The target was peptide deformylase from Bacillota.

Target sequence: MALLKVREIGDPVLRTKAKEIDEVNKKTNELIDNMFETMYAEDGVGLAAPQIGMLKRIAVVDIREGNKVILINPEIIEKEGKAIMEEGCLSIPGETGDVIRAEKIKVKSLNRKGKEVTFLAEGFEARAIQHEIDHLDGILFVDKIIKIAE

Starting binder sequence: MRRRWRRLVRRVKREVRRYLRRKGKASEVIFYEYNGRLVIELKGDFDEKDYRVIAKIVRRVKREEER

Computed backbone of the complex, before any changes:
Amino acid sequence: MALLKVREIGDPVLRTKAKEIDEVNKKTNELIDNMFETMYAEDGVGLAAPQIGMLKRIAVVDIREGNKVILINPEIIEKEGKAIMEEGCLSIPGETGDVIRAEKIKVKSLNRKGKEVTFLAEGFEARAIQHEIDHLDGILFVDKIIKIAE
Amino acid sequence: MRRRWRRLVRRVKREVRRYLRRKGKASEVIFYEYNGRLVIELKGDFDEKDYRVIAKIVRRVKREEER
């Protein structure tokens, strides 16, 4: 397992749309393992491949409630509800802000075997998943902080 | 620090509920905490003005509790 360098705001990779992968193979799964290890070492709950310099549509989430989420070519196909919560990001140290996100989501993704799966997420896990999928599109949480002065 | 946080949460709840009561929506908000952060779940239909007012309340109370 190898720790990967987390890129910070200002790095153009964080603003570039990641590309879908054609297949899930051994190297894909090694990257996923390294992403989890990097996320844990940084005390994060999510990590997207652009944050470690790789423009692939891969992300990982673990809010430490017994479920590890792997996102490969993910798509949110349903959203329900709204919640406001303060967010931060490993790539933007020292910055936080209130962001509104869906409370419940339905996600389509590939699993480690390259098979399409669909699952439900809610609450903080849903928030983390939405945050990480935004990274795959070059969208950072600071873009979504609720604007007060308008 | 815990006393300041508890006061912050109490103030945010009171002011958000007061605003939403005037709009008949006070029963459509749920407050809970996750990982030391306040979560404001909006169960009903809310518009962008509602989001901005709620965010303004949160930021003002946070600022005042920091001095």

All structures and binding effects described here were predicted by models, and experiments might show otherwise.

Mutant 1 carried Y34F and E41R, and its predicted binding was reduced relative to the starting design, the initial incumbent. Tyr34, in the binder's first strand, had hydrogen-bonded to target Glu65 while packing against that residue, Met85 and Phe124. Phe34, lacking the hydroxyl, lay against target Ile63, Glu65 and Phe124 but lost the hydrogen bond and the Met85 contact. In the binder's second strand, Arg41 removed a close approach of like charges with target Glu103 but formed no salt bridge. The loss at position 34 may have outweighed any electrostatic relief.

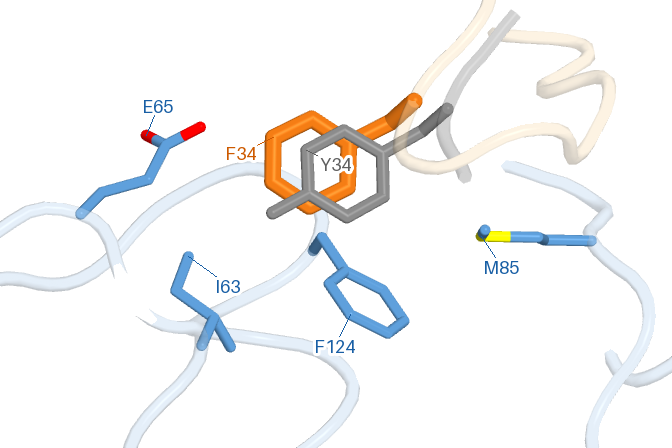
Y34F is shown with target Ile63, Glu65, Met85 and Phe124; in the close-ups, old side chains are gray, new ones orange and target residues blue. The close-ups each come from a single predicted structure, whose polar contacts are dashed; the text follows the consensus of the predictions, so the two can differ.

Mutant 2 combined Y34K, E41Q and L42S. Predicted affinity fell sharply, and the binder could not be placed reliably on the target. Lys34 might in principle have paired with target Glu65, but it removed the ring that had covered Met85 and Phe124. Binder Leu42, in the second strand, had made a main-chain hydrogen bond with target Lys82 and packed against Ile84, which a small, polar serine would cover poorly. Either loss could have mattered, and neither was separable from the neutralization of binder Glu41.

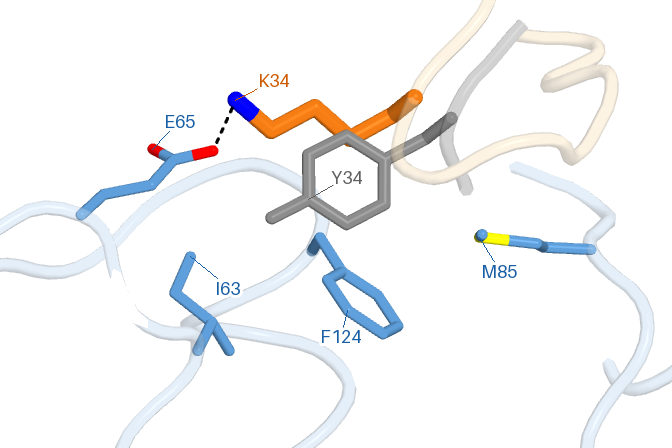
Y34K is shown with target Ile63, Glu65, Met85 and Phe124.

With I40M, E41Q and R59W, mutant 3 had much weaker predicted binding, again without a dependable binding geometry. Binder Ile40 had paired its backbone with that of target Ile84, and methionine favors a strand less than β-branched isoleucine does. Arg59, in the binder's second helix, had packed against target Ile148 and hydrogen-bonded to the backbone of Ile146. A bulky, rigid tryptophan may have been unable to reproduce that arrangement, although no single change could be blamed.

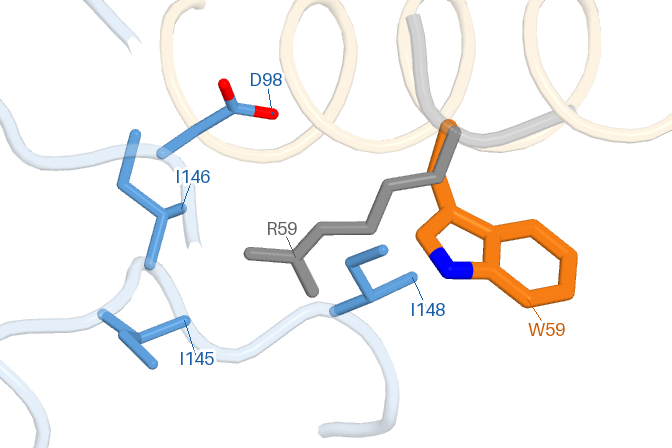
R59W is shown with target Asp98, Ile145, Ile146 and Ile148, with the mutant superimposed on the incumbent's pose.

The pair I40Y and K62H in mutant 4 was predicted to be strongly deleterious, and no trustworthy pose emerged. Lys62, in the binder's second helix, had formed salt bridges with target Glu86 and Asp98, which a shorter, mostly uncharged histidine would be unlikely to keep. Tyr40 might also have crowded the strand pairing at target Ile84.

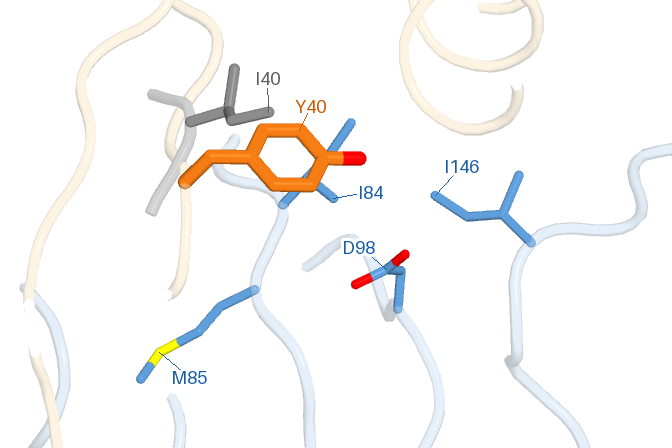
I40Y is shown with target Ile84, Met85, Asp98 and Ile146, with the mutant superimposed on the incumbent's pose.

Mutant 5 introduced N35R and R52Q, and predicted binding was improved. Asn35, in the loop between the binder's strands, had made no persistent target contact. The longer, cationic Arg35 formed a salt bridge with target Glu65 and a hydrogen bond to the backbone of Ile63. In the second helix, Arg52 had packed against target Lys147, whereas Gln52 only brushed the stretch from Ile146 to Ala149. Binder Lys56 also gained a salt bridge with target Glu150. The new polar contacts and the removal of a positive charge beside Lys147 were both plausible contributors. This mutant became the incumbent.

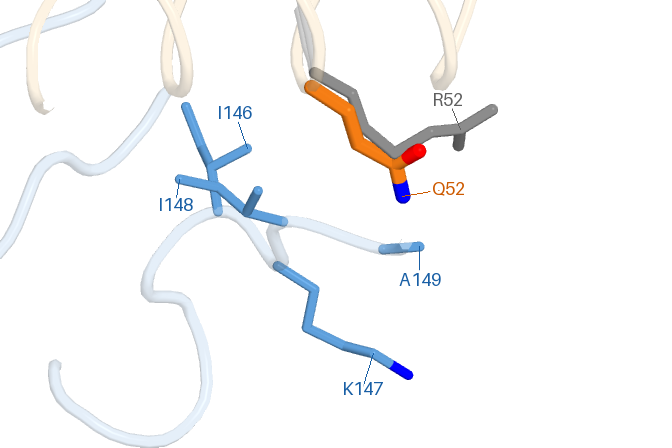
R52Q is shown with target Ile146, Lys147, Ile148 and Ala149.

Mutant 6 carried E28G and K49D, and the modelled interaction got weaker. Neither position, in the binder's first strand and second helix respectively, touched the target consistently before or after. Elsewhere, the salt bridge from binder Lys56 to target Glu150 disappeared, as did a hydrogen bond from binder Tyr32 to target Glu103. The effect was presumably indirect: glycine may have loosened the strand, or aspartate the helix.

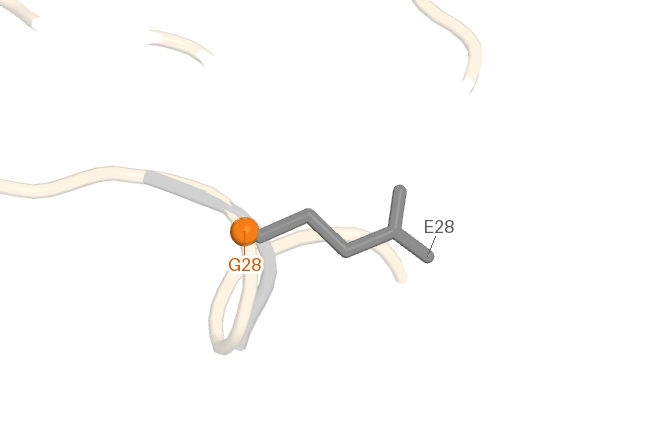
E28G is shown, with no target residue near enough to be drawn.

For mutant 7, with V53A, K56R and R59K in the second helix, predicted affinity fell. Binder position 53 stayed clear of the target, and positions 56 and 59 both kept their packing against target Ile148. Arg56, however, traded the Glu150 salt bridge for a hydrogen bond to the backbone of target Ala149, and binder Arg35 lost its salt bridge with target Glu65. Conserving charge had therefore not conserved the ion pairs, which may have contributed to the decline.

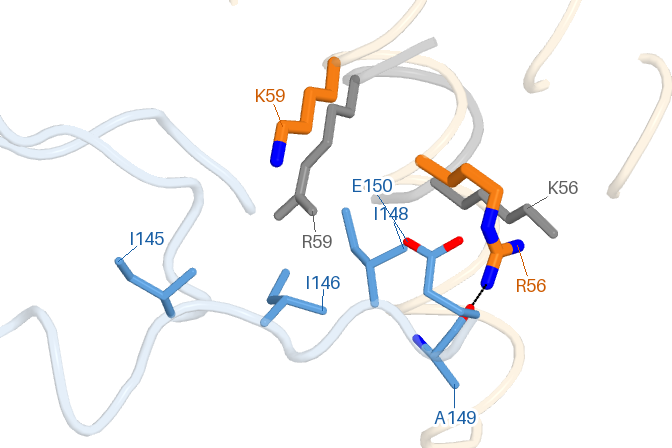
K56R and R59K are shown with target Ile145, Ile146, Ile148, Ala149 and Glu150.

E41L and A55V, combined in mutant 8, were predicted to be deleterious. Leu41 still lay against target Glu103, now without a repelling charge. In the second helix, Ala55 had packed against target Ile146, and the larger Val55 reached Ile84 as well. Binder Arg37, Tyr51 and Gln52 gained packing against target Glu86, Lys82 and Ile146, respectively, while the Tyr32 hydrogen bond to target Glu103 was lost. These mostly favorable-looking contacts did not account for the result.

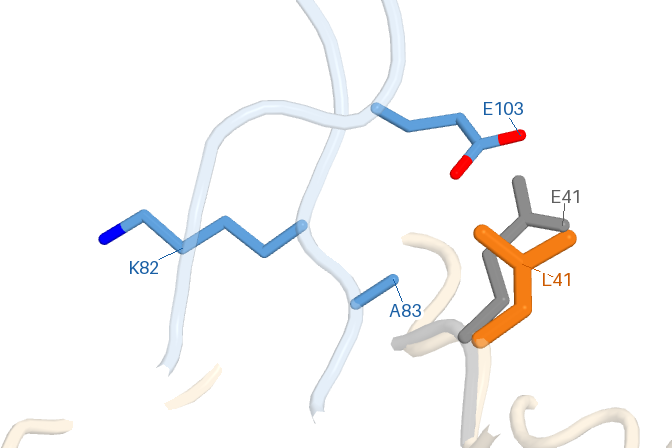
E41L is shown with target Lys82, Ala83 and Glu103.

Mutant 9 placed R37K and E41F in the second strand, and predicted binding was weaker. Lys37 retained the arginine's packing against target Met85 and added a salt bridge with Glu86, while Phe41 rested against target Glu103. Binder Arg35, however, lost its salt bridge with target Glu65. The new ion pair may have been a poor exchange for the old one, or the aromatic ring a poor neighbor for a carboxylate.

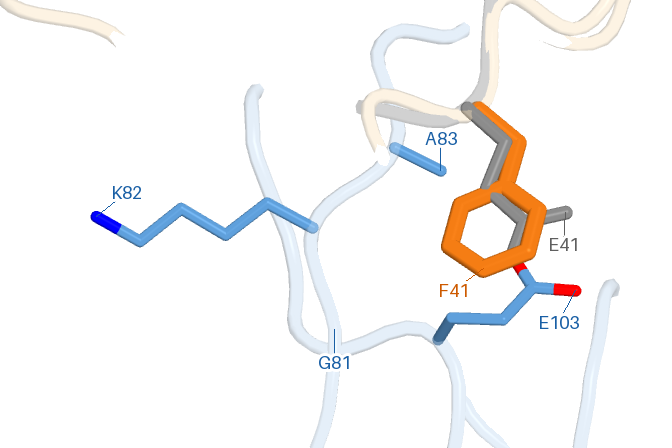
E41F is shown with target Gly81, Lys82, Ala83 and Glu103.

The changes in mutant 10 were K43E and R59K, and predicted binding was reduced. Position 43, in the binder's second strand, had no lasting target contact as either residue, and Lys59 packed against target Ile148 as arginine had. The hydrogen bond from binder Tyr32 to target Glu103 was again lost. The contacts otherwise offered little explanation, although an added acid might be unwelcome near this acidic target surface.

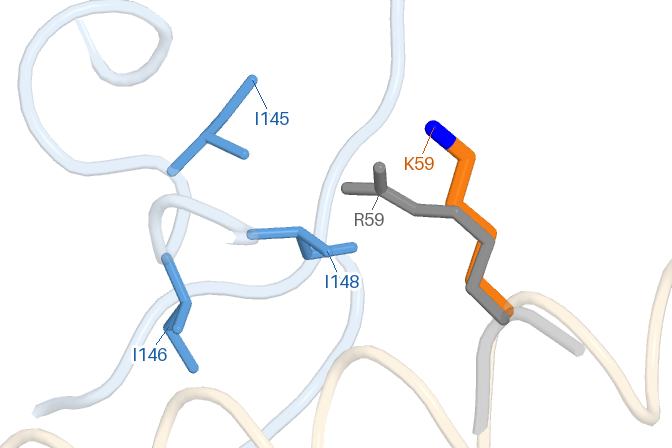
R59K is shown with target Ile145, Ile146 and Ile148.

Mutant 11 contained E41L, Y51F and R59K, and its predicted affinity fell. Tyr51, in the binder's second helix, had hydrogen-bonded to target Lys82 and packed against Ile100. Phe51 preserved the packing but had no hydroxyl for the bond. Because Leu41 and Lys59 kept their respective contacts with target Glu103 and Ile148, the missing hydroxyl was the most visible candidate, though it was not tested alone.

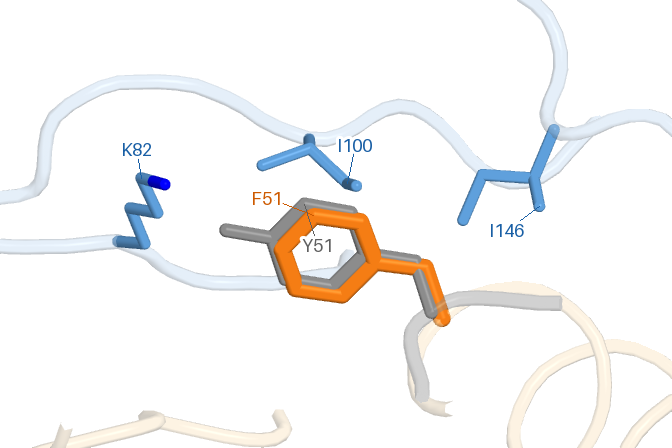
Y51F is shown with target Lys82, Ile100 and Ile146.

In mutant 12, E41L and D47N left predicted binding essentially unchanged, and the incumbent was retained. Leu41 again lay against target Glu103, and binder loop position 47 made no regular target contact with either side chain. The Tyr32 hydrogen bond to target Glu103 and the Lys56 salt bridge to target Glu150 both vanished. Their loss at no evident cost suggested that neither was essential, and that leucine was tolerated at position 41.

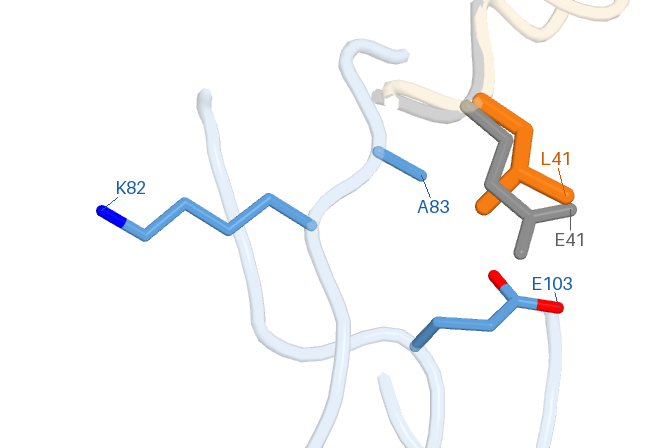
E41L is shown with target Lys82, Ala83 and Glu103.

Mutant 13 brought together L38F, Y51T and R59I, and the modelled interaction got much weaker. Position 38, in the binder's second strand, only grazed target Ile84 and Met85 with either residue. The short Thr51 packed against target Lys82 and Ile100 but lost the hydrogen bond. Ile59 extended its packing from target Ile148 to Ile146 and Asp98, placing a nonpolar group beside an acid. Despite small gains elsewhere, binder Leu42 and Ile54 both lost contact with target Ile84, and Tyr32 its bond to target Glu103. Disturbed packing around Ile84 may have been the main cost.

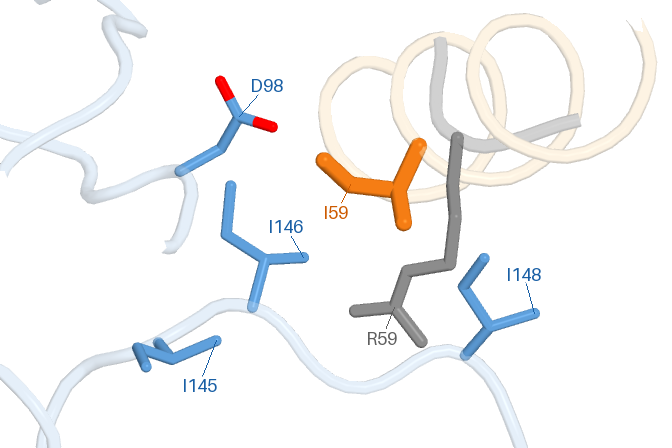
R59I is shown with target Asp98, Ile145, Ile146 and Ile148.

Mutant 14 carried V9I, E41L and A55V, and predicted affinity rose. Leu41 stayed against target Glu103, while Val55 contacted target Ile84, Asp98, Ile146 and Ile148, where alanine had reached only Ile146. Binder Ile40 and Leu42 gained packing against target Ile84 and Lys82, respectively, and Gln52 hydrogen-bonded to the backbone of target Lys147. Binder Tyr32, Ile54 and Lys62 gave up their respective interactions with target Glu103, Ile84 and Glu86.

This mutant differed from mutant 8 only by V9I, so that change made the difference in this background. Yet position 9, in the binder's first helix, had no stable target contact. Its extra methylene may have adjusted the binder's internal packing and seated Val55 more fully. Mutant 14 became the incumbent.

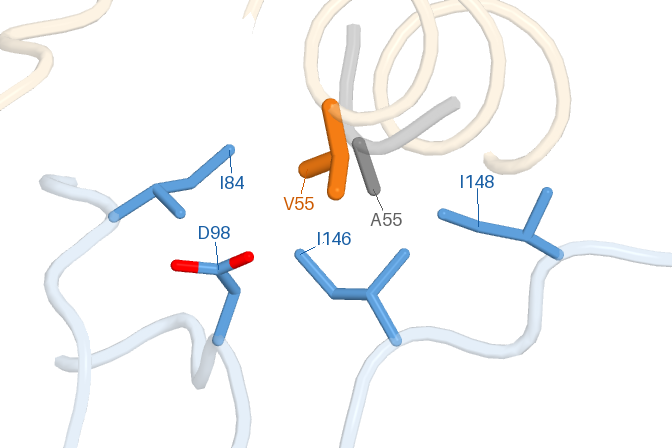
A55V is shown with target Ile84, Asp98, Ile146 and Ile148.

L20F, K49D and R59K in mutant 15 greatly reduced predicted binding. Binder positions 20, in the first helix, and 49 remained away from the target. Lys59 kept the contact with target Ile148, added packing and a backbone hydrogen bond at Ile146, and was accompanied by a salt bridge from binder Lys62 to target Asp98. However, Tyr51 now merely packed against target Lys82, Gln52 lost its bond to the target Lys147 backbone, and Val55 left target Asp98. The second helix may have shifted, possibly in response to the remote changes.

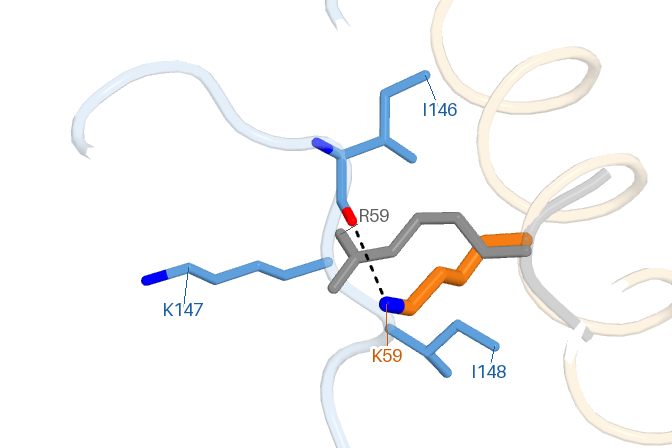
R59K is shown with target Ile146, Lys147 and Ile148, with the incumbent superimposed on the mutant's pose.

Mutant 16, with R18E and K23M, was predicted to be neutral. Both positions lay in the binder's first helix and did not engage the target before or after, and the interface was unaltered. These sites apparently tolerated reversal or loss of charge. The incumbent was kept.

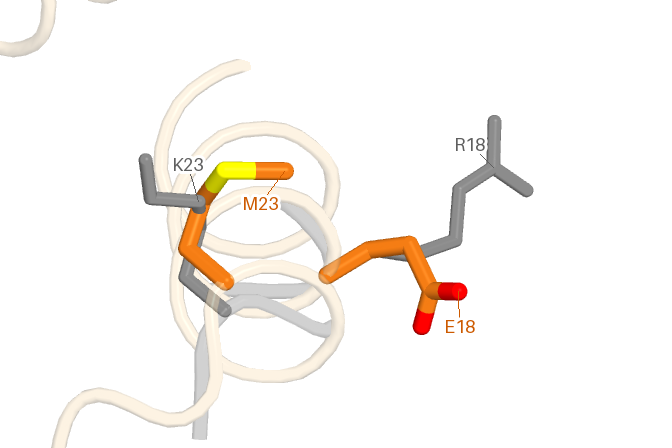
R18E and K23M are shown, with no target residue near enough to be drawn.

Mutant 17 combined R35Q, L38M and V55I, and predicted binding was far weaker. The neutral Gln35 only skimmed target Ile63, Glu65 and Phe124, losing the arginine's salt bridge and backbone hydrogen bond. Met38 remained as marginal at target Ile84 and Met85 as leucine had been. Ile55, although larger than valine, kept only target Ile84 and Ile146, suggesting a poorer fit. Added packing of binder Tyr34 against target Glu65 evidently did not compensate.

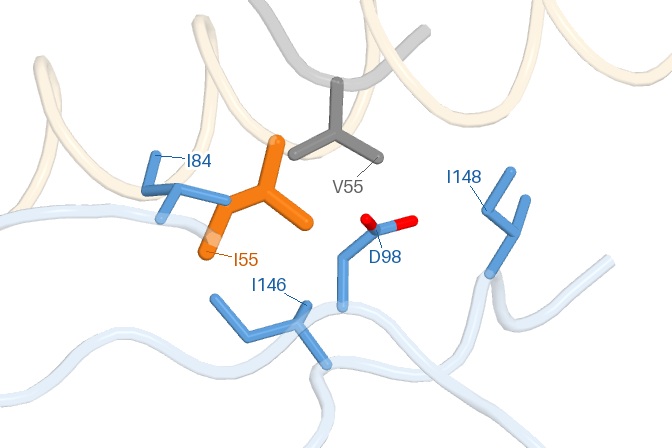
V55I is shown with target Ile84, Asp98, Ile146 and Ile148.

For mutant 18, bearing R10E and L20F in the first helix, predicted affinity fell steeply. Neither position contacted the target steadily, yet binder Ile40 and Val55 both lost their packing against target Ile84. L20F was shared with mutant 15, so the larger ring may have distorted the binder's fold in both, although an effect of the charge reversal could not be excluded.

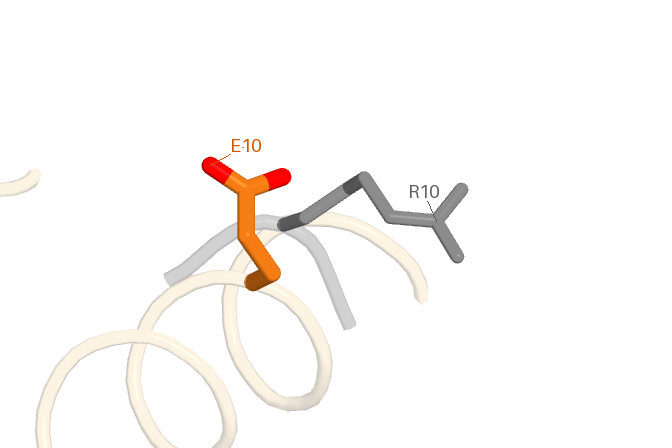
R10E is shown, with no target residue near enough to be drawn.

The best design overall was mutant 14, which carried V9I, N35R, E41L, R52Q and A55V. Its interface was modelled with confidence, and its predicted binding was much stronger than that of the starting design.

Final binder sequence: MRRRWRRLIRRVKREVRRYLRRKGKASEVIFYEYRGRLVILLKGDFDEKDYQVIVKIVRRVKREEER

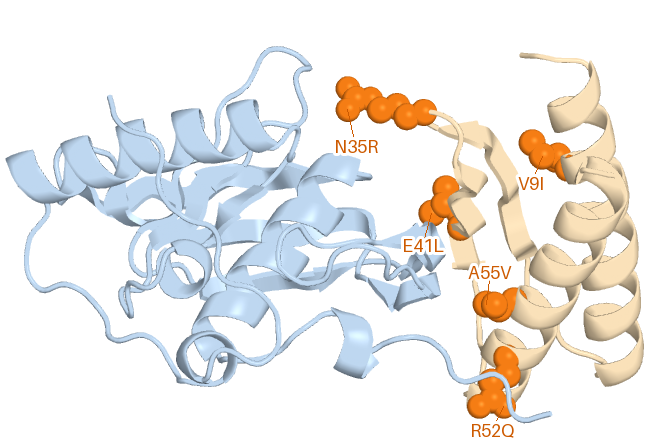
The whole final complex is shown with the target in pale blue, the binder in pale orange and the side chains that differ from the start as orange spheres.

Taken together, the predictions favored a binder strand paired with the target backbone at Lys82 and Ile84, with hydrophobic Ile40 and Leu42 covering Ile84, and binder Arg37 and Val39 against target Met85. Leucine was acceptable at position 41, beside target Glu103. Target Glu65 was best served by binder Tyr34, whose ring also covered target Met85 and Phe124, and by a long cationic side chain, Arg35. Along the second helix, the models favored Tyr51 bonding to target Lys82 and covering Ile100, a neutral polar Gln52 at the target Lys147 backbone, a compact Val55 among the target isoleucines, and Lys56 and Arg59 against target Ile148.

The predictions disfavored mutants that removed either tyrosine hydroxyl, replaced Arg35 or Arg59, enlarged Val55 or lost packing at target Ile84, although these effects all arose in combinations of changes. Away from the interface, they favored Ile9 alongside Leu41 and Val55, and argued against combinations containing Phe20 or Asp49.